# Substitutions in a minibinder against a Kibdelosporangium DUF1330 domain-containing protein

Target sequence: MSAYLLVEAKVRDESAVPAYNVLAARSIAQYDGRYLVRGASAEAENGEPLPSDQVVGVIEFPSMARLKQWHRSPEYAEAMAVRDRAVDVRLLFVDGNV

Starting binder sequence: MSKKEKFKEFFEYAIKQTEKHYGIKIYAKDGYLYIVANKDVSKEDIKFVKEVFAEAAEYYKKLLGIELKIKLIIKN

All structures and binding effects described here are predicted by computation, not measured.

## Design 1: Y13→F + F48→K

Binder Y13, in helix 1, touches target L23, A81 and V82 and hydrogen-bonds to the E78 backbone; binder F48, in helix 2, rests against target A25, R26 and A29. Together the substitutions give a predicted loss, and the starting sequence remains the parent. The complex cannot be modelled reliably, so contacts offer no explanation.

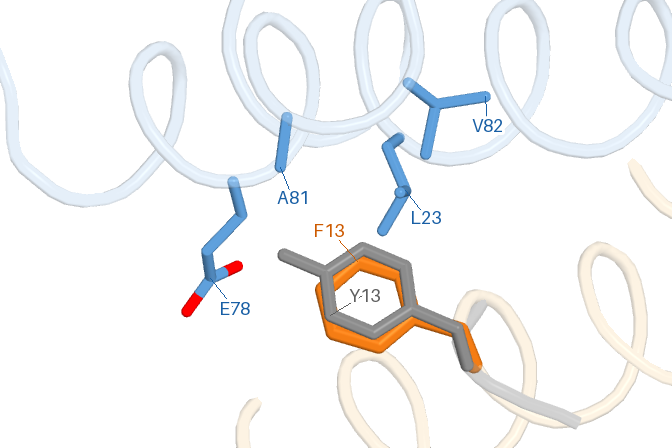
Y13→F beside target L23, E78, A81 and V82, with the old side chain gray, the new one orange and target residues blue. Here and below, any dashes link polar atoms that lie close in one sampled model; the text goes by what most predictions agree on, which may be fewer bonds.

## Design 2: F10→E

Binder F10, in helix 1, lies against target S15, A16, V82 and R85. Glutamate is predicted to boost binding and enters the parent sequence. It forms a salt bridge with R85, probably suiting this charged spot better than a ring does. The salt bridge to target D13 also passes from binder K6 to K3.

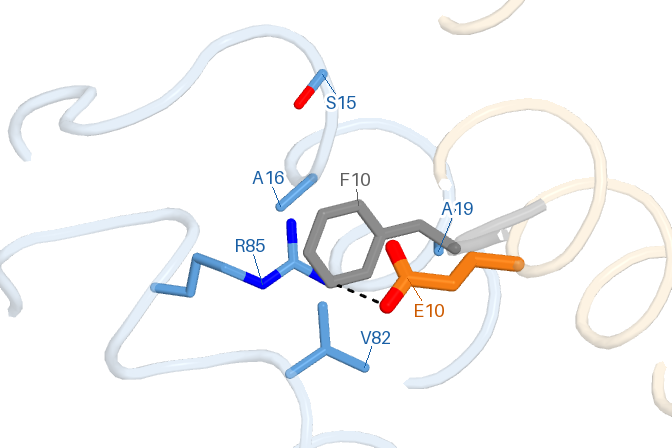
F10→E with target S15, A16, A19, V82 and R85.

## Design 3: H21→Y

Binder H21, in helix 1, touches target R26 and hydrogen-bonds to Q30. A large predicted gain follows, and tyrosine is carried forward. The binder shifts, and Y21 contacts target L23, R26 and E78, hydrogen-bonding to E78, while binder K6 recovers its salt bridge to target D13. The larger ring and its hydroxyl plausibly suit this partly nonpolar, partly charged surface.

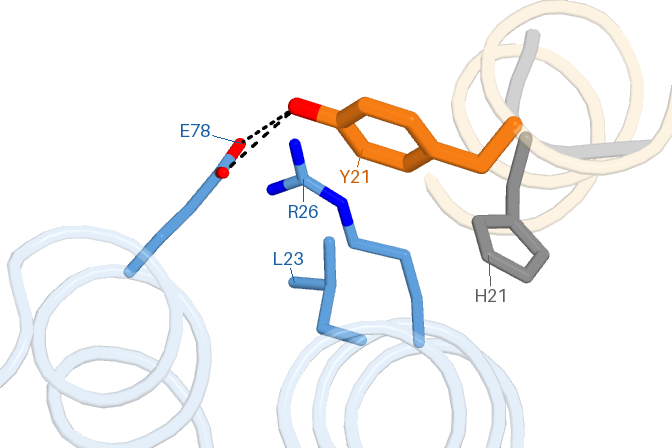
H21→Y with target L23, R26 and E78, the old binder laid onto the new pose.

## Design 4: F7→N

In the parent sequence, F7 of helix 1 leans on target S15. Asparagine is predicted to diminish binding sharply and is discarded. It keeps the contact and adds a hydrogen bond to S15, which apparently cannot replace the ring's nonpolar bulk.

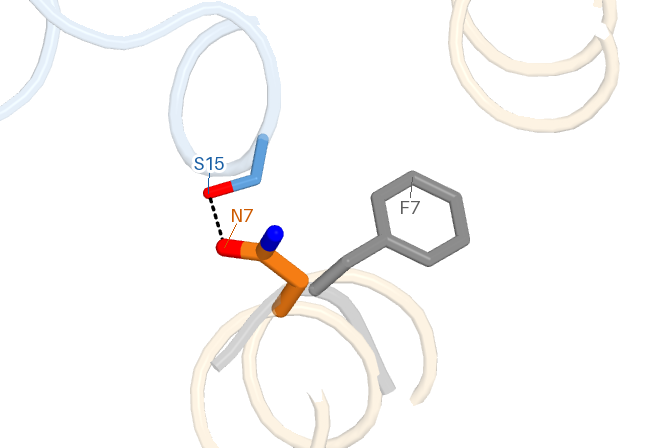
F7→N next to target S15.

## Design 5: Y13→L + F48→L

Binder Y13 now touches target A19 and L23, while binder F48 spans target N21, V22, A25 and R38. The pair brings a large predicted loss, leaving the parent sequence unchanged. The first leucine reaches only A19 and the second only A25. Reduced coverage may be responsible, but this design cannot separate the substitutions.

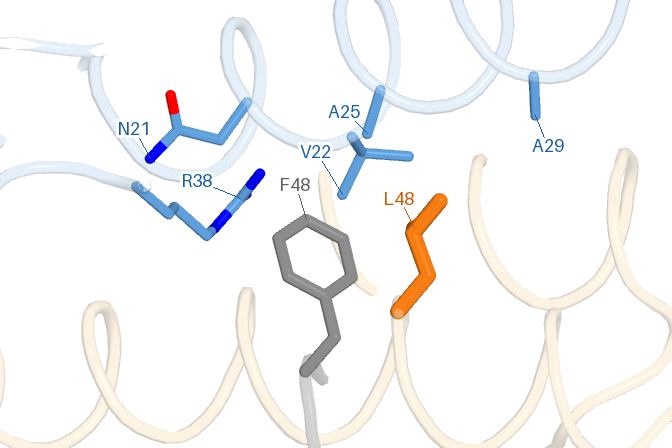
F48→L with target N21, V22, A25, A29 and R38.

## Design 6: E10→K

Binder E10 contacts target S15 and A16 and pairs with R85. Reversing its charge is predicted to diminish binding greatly, so glutamate stays. Lysine finds a salt bridge with target D13, but its positive charge lies near R85, and repulsion there probably outweighs the new pairing.

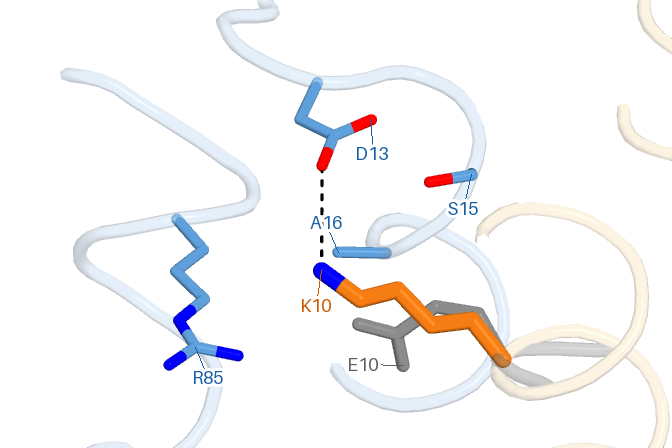
E10→K with target D13, S15, A16 and R85.

## Design 7: E10→M

Methionine replaces the same binder glutamate, the partner of target R85. Predicted binding is essentially unchanged, and the parent sequence is retained. Methionine touches target S15, A16 and R85, suggesting that a slender, flexible chain lying against the arginine can stand in for the salt bridge.

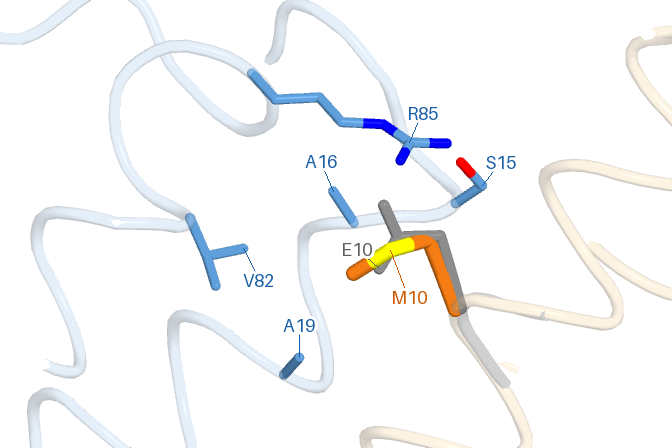
E10→M with target S15, A16, A19, V82 and R85.

## Design 8: Y59→K

Binder Y59, in helix 2, sits against target E14 and S15. With lysine there is no appreciable predicted change, and tyrosine is kept. Lysine gives up S15 but forms a salt bridge with E14, seemingly an even trade.

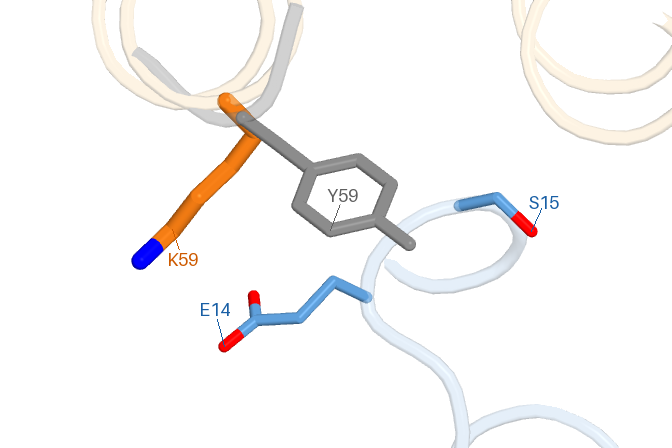
Y59→K with target E14 and S15.

## Design 9: E10→L

Leucine takes the place of binder E10, which touches target S15 and A16 and pairs with R85. The result is a predicted loss, and leucine is not adopted. It retains S15 and A16 but misses R85, perhaps because its branched chain has less reach than methionine. Binder K6 also loses its salt bridge with target D13 and sits near the like-charged R85.

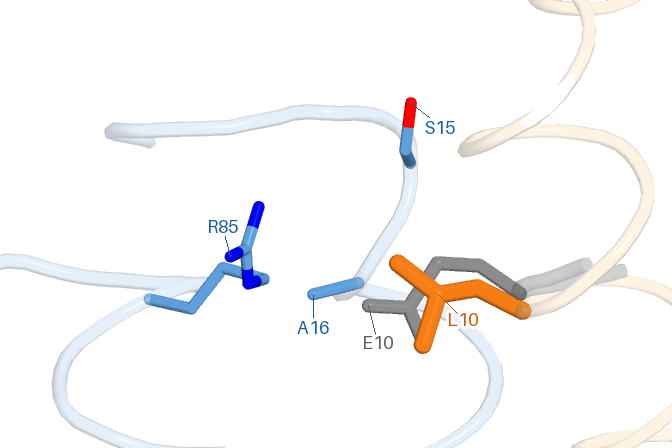
E10→L with target S15, A16 and R85.

## Design 10: A14→P

Binder A14, within helix 1, nestles against target P18 and A19. Proline causes a large predicted loss and is set aside. Both contacts persist, so the likely cost is to the helix itself: proline lacks the amide hydrogen needed for helical hydrogen bonding.

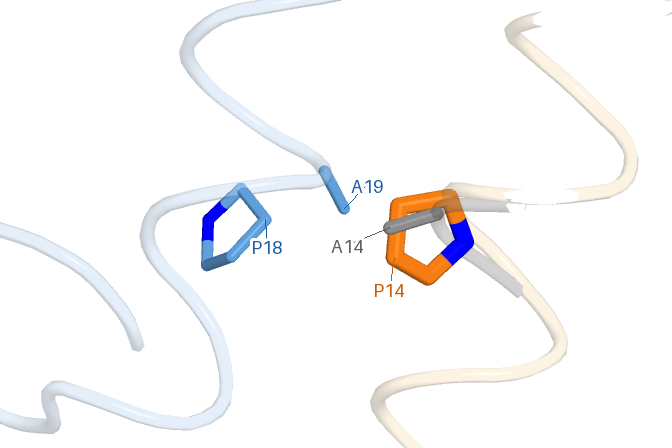
A14→P against target P18 and A19.

## Design 11: K6→H + F48→I

Binder K6, in helix 1, forms a salt bridge with target D13, and binder F48 covers target N21, V22, A25 and R38. This combination is predicted to boost binding, and both substitutions join the parent sequence. H6 touches and hydrogen-bonds to D13, while I48 contacts only A25. Binder E51 gains a salt bridge to R38, V52 reaches N21, and Y22 hydrogen-bonds to the target V22 backbone. These additions may offset the lost ring, though neither substitution can be credited alone.

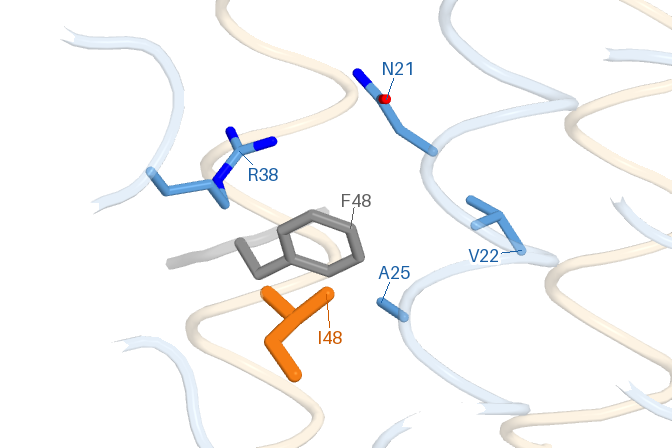
F48→I with target N21, V22, A25 and R38.

## Design 12: E10→L

In the new parent sequence, E10 still touches target S15 and A16 and pairs with R85, though it lies near the like-charged D13. Here leucine gives a large predicted loss, and glutamate remains. Leucine touches only A16, and binder H6 moves its hydrogen bond from D13 to R85. Losing position 10's hold on R85 again seems to outweigh any relief of repulsion.

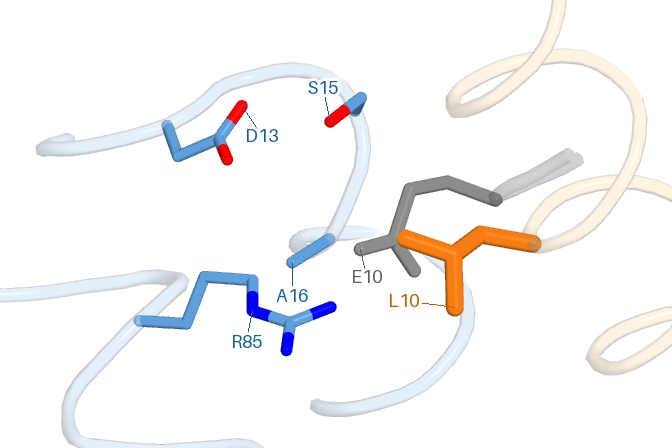
E10→L with target D13, S15, A16 and R85.

## Design 13: E55→M

Binder E55, in helix 2, makes a salt bridge with target R38. Methionine is predicted to diminish binding and is dropped. It only grazes target N21, so the lost charge pair probably goes uncompensated.

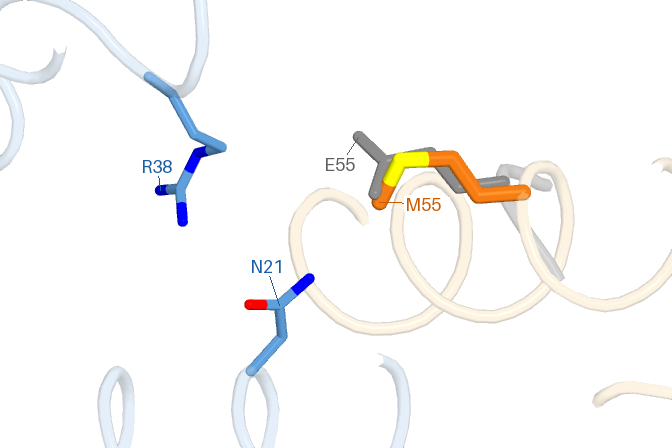
E55→M with target N21 and R38.

## Design 14: Y59→H

Binder Y59 still rests on target E14 and S15. Histidine produces a predicted loss, so the parent sequence stands. It touches and hydrogen-bonds to both residues, and the contacts alone do not explain the loss. Possibly it offers neither tyrosine's broad surface nor lysine's full charge.

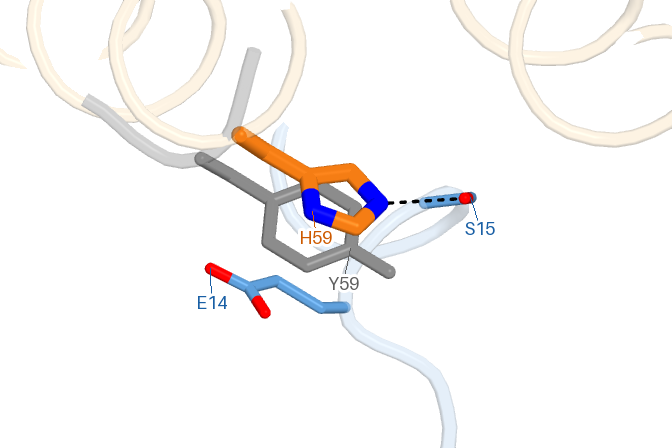
Y59→H with target E14 and S15.

## Design 15: Y13→L

Binder Y13 now contacts only target A19. On its own, leucine is predicted to diminish binding substantially and is not kept. It still touches A19, while binder I48 loses target A25. The ring may help seat the binder as a whole, and its removal could account for much of the loss in design 5.

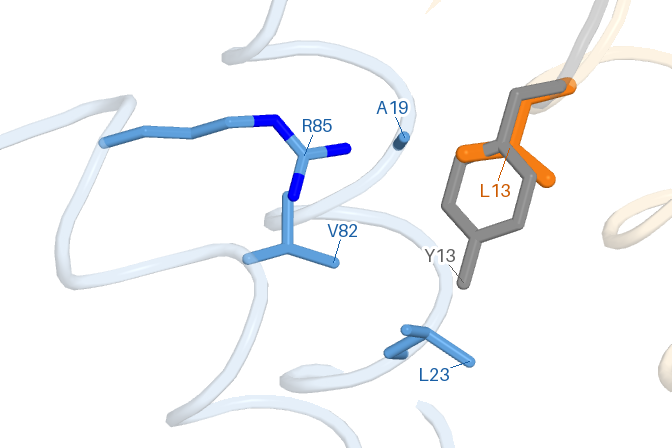
Y13→L with target A19, L23, V82 and R85.

## Design 16: F7→L

Binder F7 remains against target S15. Leucine yields a predicted loss, and phenylalanine is retained. The S15 contact survives, so contacts reveal little. The milder loss than with asparagine, albeit from a different parent, suggests that nonpolar character helps and a large ring helps more.

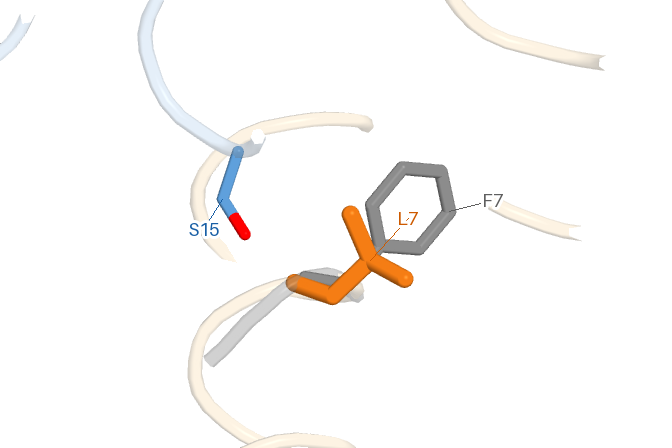
F7→L next to target S15.

## Final design

The best sequence is design 11, carrying K6→H + F10→E + H21→Y + F48→I. It shows a large predicted gain over the start, and its interface is modelled with confidence.

Final binder sequence: MSKKEHFKEEFEYAIKQTEKYYGIKIYAKDGYLYIVANKDVSKEDIKIVKEVFAEAAEYYKKLLGIELKIKLIIKN

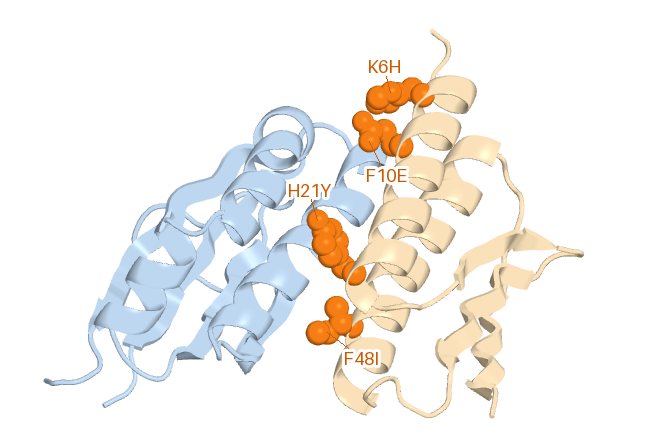
The final complex, with the target pale blue, the binder pale orange and side chains that differ from the start as orange spheres.

## What the predictions favor

The predictions favor two binder helices covering the target's helical surface from E14 to R26, with charged partners for target R85 and R38. In helix 1, they favor tyrosine at position 21, against target L23, R26 and E78, and the aromatic F7 and Y13, against target S15 and A19. Position 10 is best served by a slender chain that reaches target R85, either glutamate or methionine. Alanine at position 14 fits against target P18 and A19.

In helix 2, the predictions favor glutamate at position 55, opposite target R38, and either tyrosine or lysine at position 59, beside target E14. Binder H6, at target D13, and I48, at target A25, are supported only as a pair.

They disfavor lysine or leucine at position 10, proline at 14, leucine at 13, asparagine or leucine at 7, methionine at 55 and histidine at 59. As positions 7 and 59 show, added hydrogen bonds need not repay the removal of a large aromatic ring.